Reworking a minibinder against a Deinococcus HigB toxin

The starting design was a 70-residue helical minibinder that laid its first and third helices across a patch of strands and a neighboring helix on the target, a HigB family toxin from a Deinococcus type II toxin-antitoxin system. All structures here are computed models, and all outcomes are predictions rather than measurements.

Target sequence: MGQRAAVSCRVFISSLPFMRSSHRLSRAMNVITSATLRRVQDEYPDAADALEDWHTIVRRTTFGTFADIRDTFATASWVGPDYVIFNIRGNHYRLITRVNFPYQSFFLKHFLTHADYDHWQP

Starting binder: QNPSPEQFERDVEEFAKYVAEDLEEFGKDDPEFQRLYARLEELKAQGASPDELWAILLQLNNLAEELAAQ

The predicted pose of the binder on its target:
């Protein structure tokens, strides 16, 4: 039995063999690791919703370059050679990642307050 | 813009470290995780390519996410 309920802007989906979310997201970014992200959300409950929003977007989006990332996350920063820093919960936190575009992956490196980020070095 | 072969090998090793943490947190009590992790170790011992290791690391990552959601 599928997700055939009349959803708002989303086509009703079933457990159709072709449209498993994991299938359709095979080209979307991987988060390394998703369990690590959950641990961060548990440690920082006031950021948990913002991190979940970030995770949802990332897992459904293909990014080929940093410019693509900036198109979706306008405040993201690049710190060479491969760090991408995301603002989480407005200006309160920085999620520091390393990106591997060919393998479509973000490695979760650090989650820092704004103040701690001022002292961060790659 | 593509990582060097050396960087990709480093990325495989880093991914494996994250998965080892997931083993300690979730996988010790899950036979499927243990079997897949043993397969990862088998492939490493056989000199499997970084691409082969990456594929099984992704399977472990997905399973850890499922276990963490329980």
């Amino acid at each position: 039995m599928g997700q055939r309920a009349a959803v708002s802007c989303r086509v009703f989906i079933s457990s159709l063999p072709f449209m498993r979310s994991s299938h359709r997201l095979s080209r979307a970014m991987n988060v390394i690791t998703s369990a690590t992200l959950r641990r961060v959300q548990d440690e920082y409950p006031d950021a948990a919703d913002a991190l979940e929003d970030w995770h949802t977007i990332v897992r459904r989006t293909t990014f080929g370059t940093f410019a693509d990332i900036r198109d979706t996350f306008a405040t993201a920063s690049w710190v060479g050679p491969d760090y991408v820093i995301f603002n989480i919960r407005g200006n309160h936190y920085r999620l520091i990642t390393r990106v591997n575009f060919p393998y479509q992956s973000f490695f979760l490196k650090h989650f820092l307050t704004h103040a701690d980020y001022d002292h961060w070095q790659p | 813009q593509n990582p060097s072969p050396e960087q990709f090998e480093r990325d495989v090793e880093e991914f494996a470290k994250y998965v080892a943490e997931d083993l300690e947190e979730f996988g010790k009590d899950d036979p499927e995780f243990q079997r897949l992790y043993a397969r990862l170790e088998e492939l490493k011992a056989q000199g499997a390519s970084p691409d082969e290791l990456w594929a099984i690391l992704l399977q472990l990552n997905n399973l850890a996410e499922e276990l963490a959601a329980q």

The binder's Phe15, Tyr18 and Trp54 gathered around target Ile32. On either side, acidic residues of its first helix met the target's Arg98, Lys109 and Arg39. Each mutant was built from, and compared with, the best design so far, called the parent sequence. Changes were always in the binder.

The first mutant changed glutamate 14 to lysine. The glutamate had formed salt bridges with target Arg98 and Lys109 and rested against Phe107. This mutant scored far below the parent sequence. Lys14 put a positive charge beside two others, and repulsion probably explains why the binder shifted and its Asp11 also lost the bridge to Arg98.

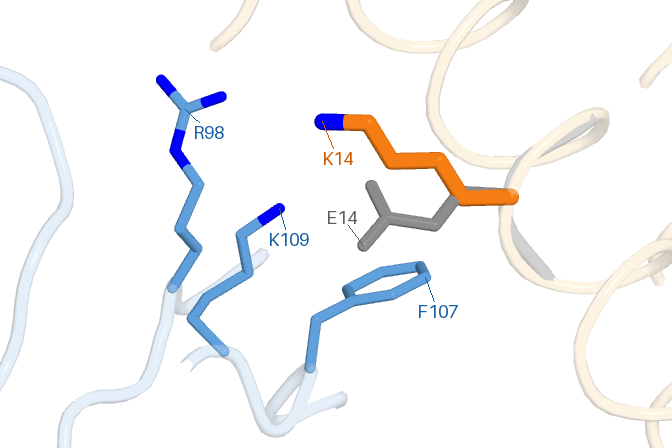
Glutamate 14 (gray) to lysine (orange), with target Arg98, Phe107 and Lys109 (blue) and the old binder overlaid on the new pose. Dashes in these pictures mark polar contacts in a single prediction; the text goes by what most predictions agree on, which may be fewer bonds.

Changing glutamate 14 to methionine replaced the same bridging residue with a neutral one. It underperformed in silico. Met14 still touched target Phe107 but made neither salt bridge, suggesting that nonpolar contact could not stand in for the charge.

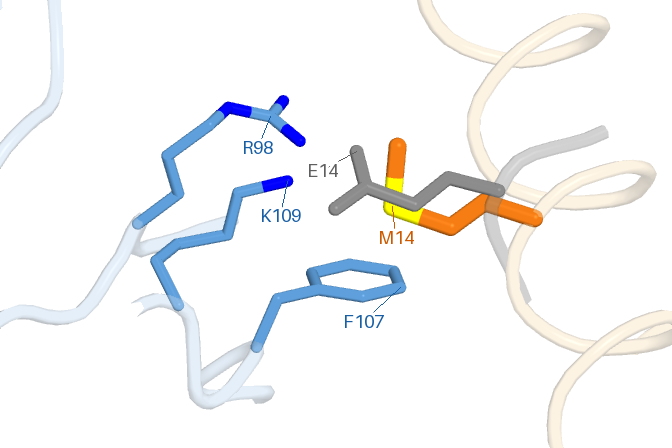
Glutamate 14 to methionine, beside target Arg98, Phe107 and Lys109.

Next came aspartate 22 to phenylalanine, at a first-helix position that had hydrogen-bonded to target Thr33 and paired with Arg39. The result fell far below the parent sequence. The ring found no stable partner, the binder moved, and its Phe26 left target Ala35. A bulky nonpolar group may fit this polar edge poorly.

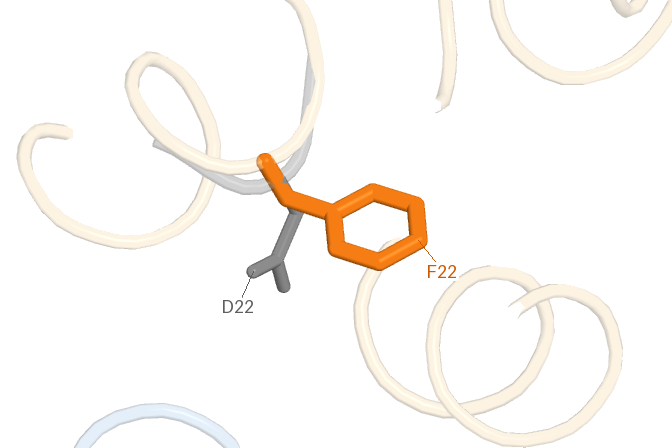
Aspartate 22 to phenylalanine, with the old binder overlaid on the new pose and no target residue near enough to draw.

A double mutant combined phenylalanine 8 to tyrosine with aspartate 22 to valine. Phe8 had leaned on target Tyr103, while Asp22 held Thr33 and Arg39. The pair scored about level with the parent sequence and was not kept. Tyr8 touched target Pro102 as well as Tyr103, whereas Val22 made no lasting contact. Either Asp22 was dispensable or the two changes offset each other.

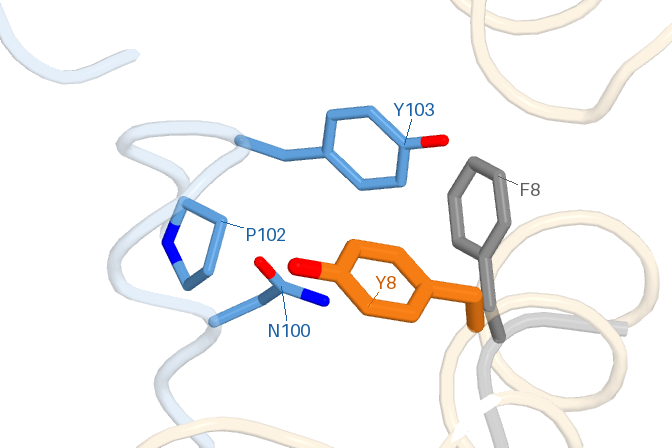
Phenylalanine 8 to tyrosine, near target Asn100, Pro102 and Tyr103.

Phenylalanine 15 to threonine altered a first-helix residue lying against target Ile32. This mutant scored below the parent sequence. Thr15 still reached Ile32, but binder Asp11 lost its bond to target Asn100, and binder Glu14 lost Arg98 and Phe107. The larger ring may have helped seat the helix.

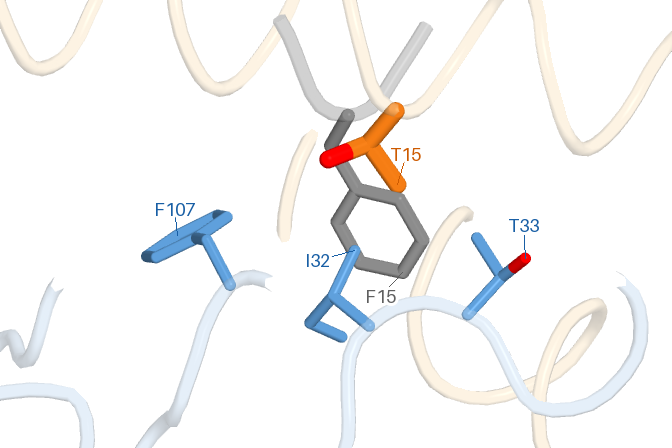
Phenylalanine 15 to threonine, with target Ile32, Thr33 and Phe107.

On the third helix, tryptophan 54 to phenylalanine changed a residue nestled among target Ile32, Tyr103, Ser105 and Phe107. It outperformed the parent sequence in silico and was carried forward. Phe54 kept those partners except Ser105, and the binder resettled, bringing its Phe15 against target Thr33. The smaller ring perhaps fitted the strand surface better, although polar links to target Asn100 and Arg98 were lost, so the contacts do not fully explain the gain.

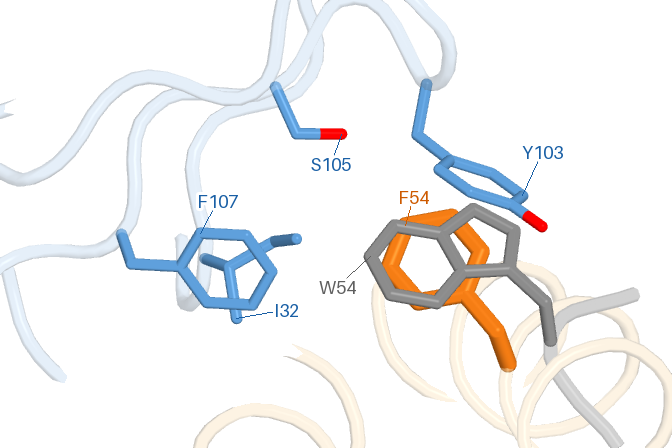
Tryptophan 54 to phenylalanine, among target Ile32, Tyr103, Ser105 and Phe107.

Glutamine 7 to threonine was then paired with phenylalanine 15 to isoleucine. Gln7 had hydrogen-bonded to target Arg98, and Phe15 had covered Ile32 and Thr33. Together they underperformed by a wide margin in silico. In a shifted pose, Thr7 touched Arg98 without the bond and Ile15 reached only Ile32. Losing the ring is a plausible cause, given the Thr15 result, but the effects were not separated.

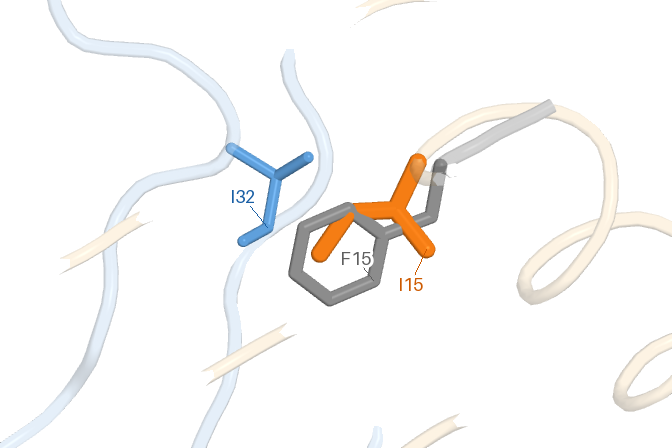
Phenylalanine 15 to isoleucine beside target Ile32, with the old binder overlaid on the new pose.

Another mutant joined phenylalanine 8 to asparagine with leucine 58 to aspartate. The old residues had rested on target Tyr103 and Asn30, respectively. It scored above the parent sequence, and both changes were kept. As the pose adjusted, Asn8 hydrogen-bonded to target Asn100 while retaining Tyr103, and Asp58 formed a salt bridge with Arg27 and a hydrogen bond with Asn30. Binder Asp11 and Glu14 also regained their links to Asn100 and Arg98. Both new residues seemed suited to their polar neighbors, though neither can take sole credit.

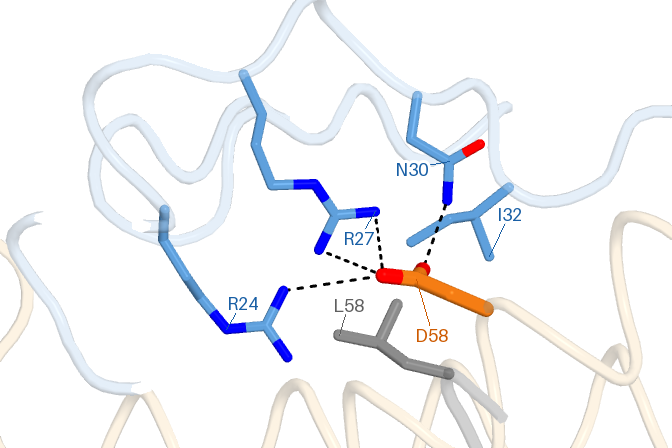
Leucine 58 to aspartate, with target Arg24, Arg27, Asn30 and Ile32.

Aspartate 11 to phenylalanine came together with aspartate 22 to alanine. Asp11 had engaged target Arg98, Asn100 and Phe107, and Asp22 had held Thr33 and Arg39. This combination landed far below the parent sequence. Phe11 spread over target Ile32, Asn100, Tyr103, Ser105 and Phe107, Ala22 had no consistent partner, and the displaced binder lost the backbone bonds made by its Asn61. The added packing apparently could not repay the polar losses.

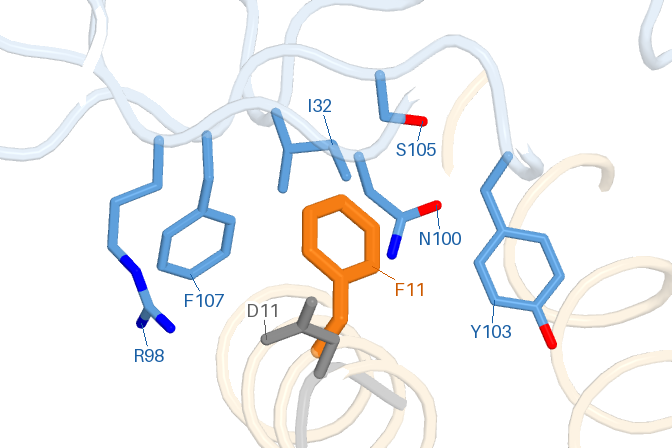
Aspartate 11 to phenylalanine near target Arg98, Asn100, Tyr103 and Phe107, with the old binder overlaid on the new pose.

Asparagine 61 to valine changed a third-helix residue that hydrogen-bonded to target Asn30 and the backbone of Val31 and Ser34. In silico, it underperformed severely. Val61 only grazed target Asn30, Ile32 and Tyr103, and the binder shifted, loosening the hold of its Tyr18. Valine's side chain cannot form hydrogen bonds, so an anchor was probably lost.

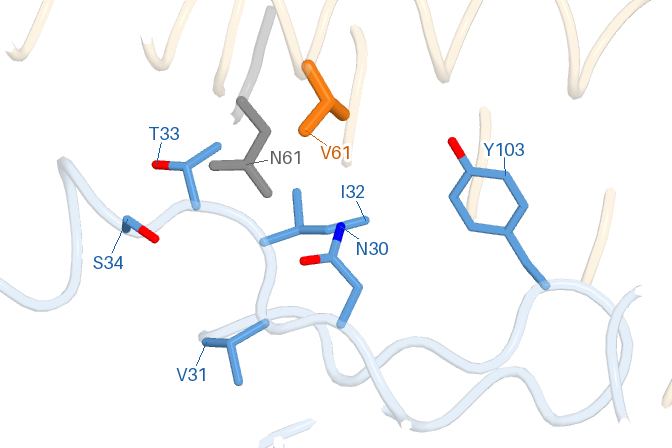
Asparagine 61 to valine, alongside target Asn30 through Ser34 and Tyr103.

Tyrosine 18 to isoleucine replaced a residue that lay over target Ile32, Thr33 and Thr36 and hydrogen-bonded to the backbone of Leu108. The mutant scored far below the parent sequence. Ile18 retained only Thr33, likely because a short, branched side chain could not span the patch.

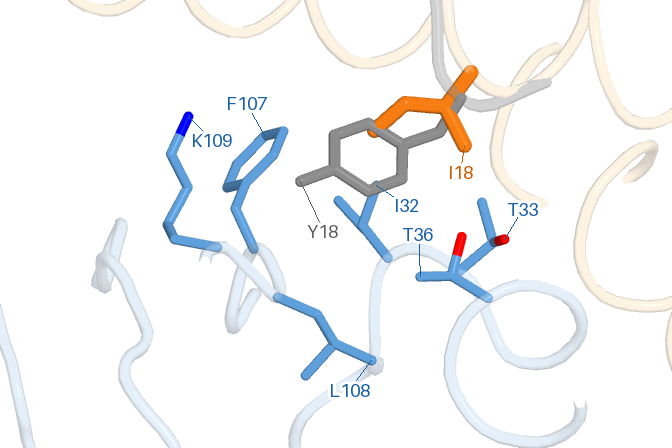
Tyrosine 18 to isoleucine, with target Ile32, Thr33, Thr36 and Leu108.

Tyrosine 18 to phenylalanine removed the hydroxyl that bonded to target Leu108. It roughly matched the parent sequence, which kept its tyrosine. Phe18 preserved the contacts with target Ile32, Thr33 and Thr36, implying that the ring mattered much more than the hydrogen bond.

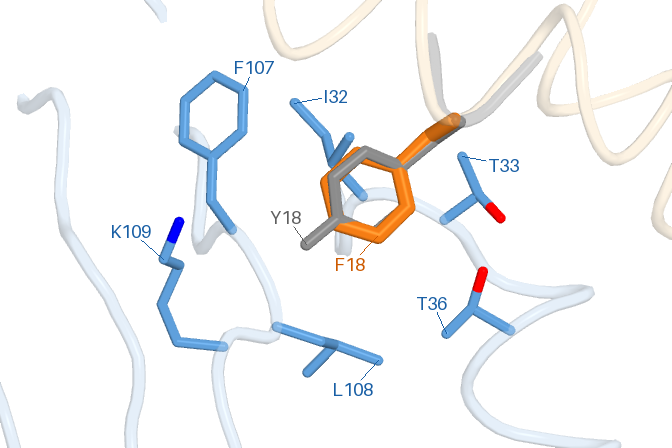
Tyrosine 18 to phenylalanine, with target Ile32, Thr33, Thr36 and Leu108.

Glutamine 7 to tryptophan changed a residue that by then only brushed target Asp82 and Arg98. It underperformed in silico. Trp7 settled against Asp82, while neighboring binder Asn8 lost its hydrogen bond to target Asn100, possibly a greater cost than the new contact was worth.

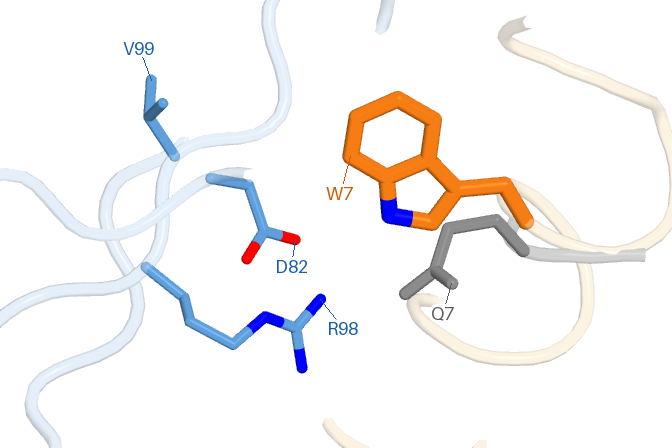
Glutamine 7 to tryptophan, near target Asp82, Arg98 and Val99.

Glutamate 65 to aspartate shortened a third-helix side chain that touched target Ser34 and paired with Arg59. The outcome was essentially a tie, and Glu65 stayed. Asp65 kept Ser34 and paired with target Arg38 instead, so one salt bridge seemingly substituted for another.

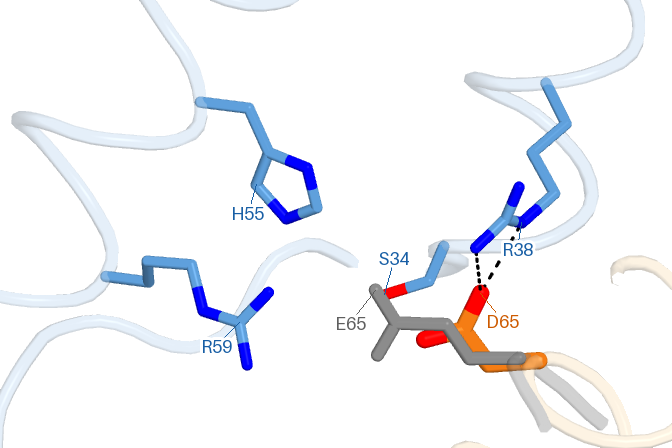
Glutamate 65 to aspartate, with target Ser34, Arg38, His55 and Arg59.

Asparagine 8 to tyrosine replaced the amide that bonded to target Asn100 and touched Tyr103. This mutant came in below the parent sequence. Tyr8 lay against target Pro102 and Tyr103 without the Asn100 bond, which suggests that the polar link was more useful here than extra ring contact.

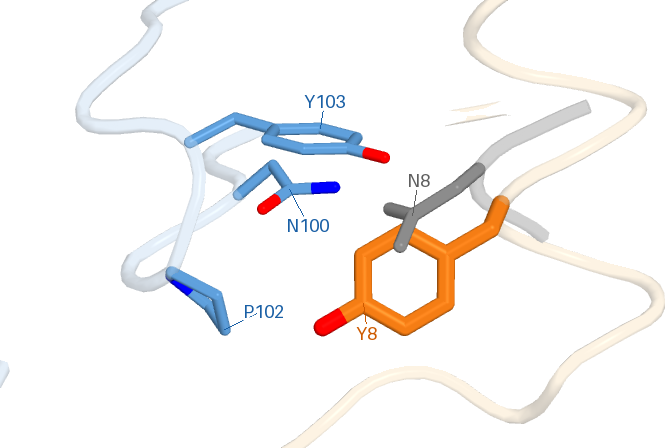
Asparagine 8 to tyrosine, beside target Asn100, Pro102 and Tyr103.

Aspartate 11 to proline changed the residue that paired with target Arg98, bonded to Asn100 and touched Phe107. It scored far below the parent sequence. Pro11 held no stable contact, and the binder adopted a different pose. Besides removing the charge, proline lacks a backbone amide hydrogen and may have distorted the first helix.

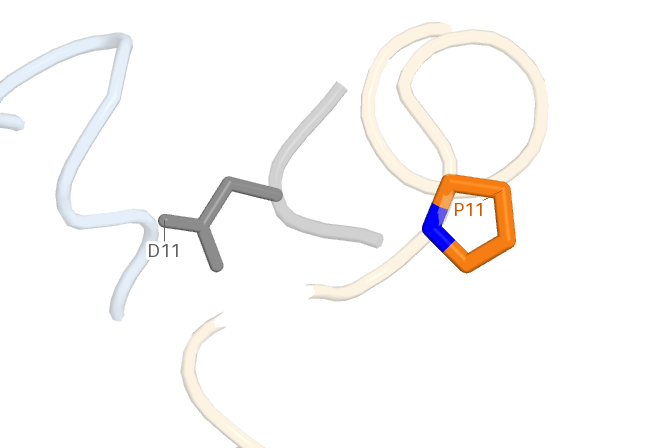
Aspartate 11 to proline, with the old binder overlaid on the new pose and no target residue within drawing range.

Phenylalanine 54 to glycine removed the side chain then resting on target Ile32, Tyr103 and Ser105. The mutant underperformed drastically in silico and could not be placed reliably on the target. There were thus no new contacts to interpret, but glycine probably left a gap and made the third helix less stable.

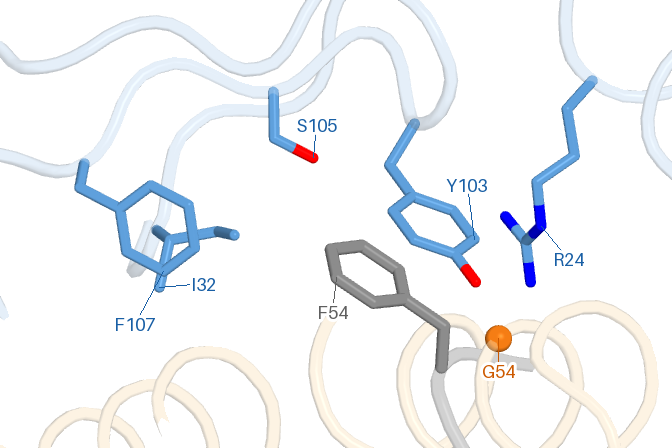
Phenylalanine 54 to glycine, overlaid on the earlier pose, with target Ile32, Tyr103, Ser105 and Phe107.

Glutamate 14 to tryptophan revisited the partner of target Arg98, Lys109 and Phe107. The parent sequence scored far above this mutant. Trp14 lay against both basic residues without pairing their charges, and hydrogen bonds to target Thr33 and Ser34 disappeared elsewhere. As with lysine and methionine, the missing negative charge was a likely cause.

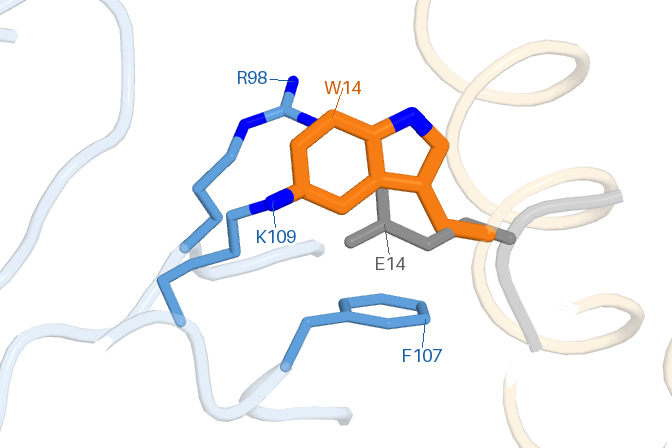
Glutamate 14 to tryptophan, with target Arg98, Phe107 and Lys109.

Phenylalanine 15 to tyrosine added a hydroxyl to a ring then touching target Ile32, Thr33 and Phe107. It outperformed the parent sequence in silico and was kept. Tyr15 stayed on Ile32 and hydrogen-bonded to target Asn30. That bond may have outweighed the reduced packing and the loss of a salt bridge between binder Glu21 and target Arg39.

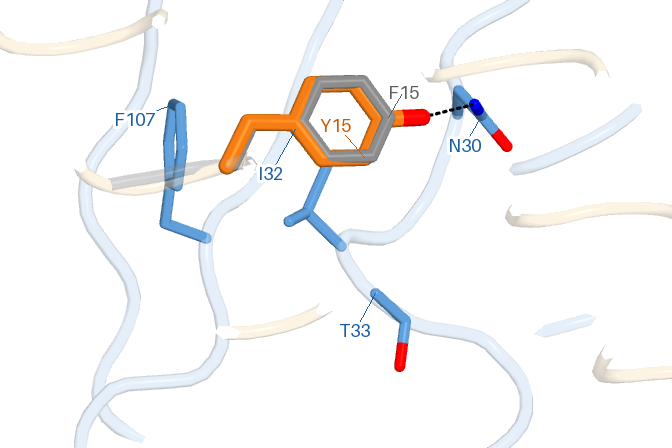
Phenylalanine 15 to tyrosine, with target Asn30, Ile32, Thr33 and Phe107.

That mutant was the best design overall, carrying Asn8, Tyr15, Phe54 and Asp58. It scored far above the starting design, and its interface was modeled with confidence.

Final binder: QNPSPEQNERDVEEYAKYVAEDLEEFGKDDPEFQRLYARLEELKAQGASPDELFAILDQLNNLAEELAAQ

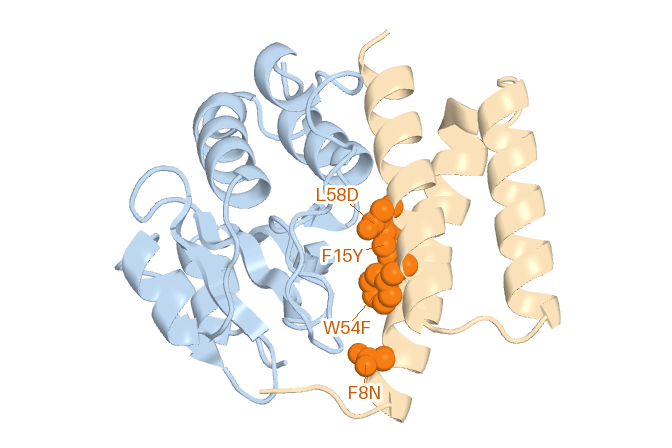
The final complex, with the target pale blue, the binder pale orange and the side chains that differ from the start as orange spheres.

For this target, the predictions favored an aromatic center bordered by well-placed polar groups. On the binder, that meant tyrosine at 15, either tyrosine or phenylalanine at 18, and phenylalanine over tryptophan at 54, together covering the target surface around Ile32 and Tyr103. They favored acids at 11 and 14 facing the target's Arg98 and Lys109, and asparagine at 61 to bond with its backbone. Binder Asn8 and Asp58 helped as a pair, reaching target Asn100, Arg27 and Asn30. Either acid served at 65, while the need for Asp22 remained uncertain.

The predictions argued against replacing the rings at 15, 18 or 54 with small or branched residues, giving up the charge at 14 or the amide at 61, and putting proline at 11. Bulky aromatics at the polar positions 7, 8, 14 and 22 were also disfavored, even where they found new surface to touch.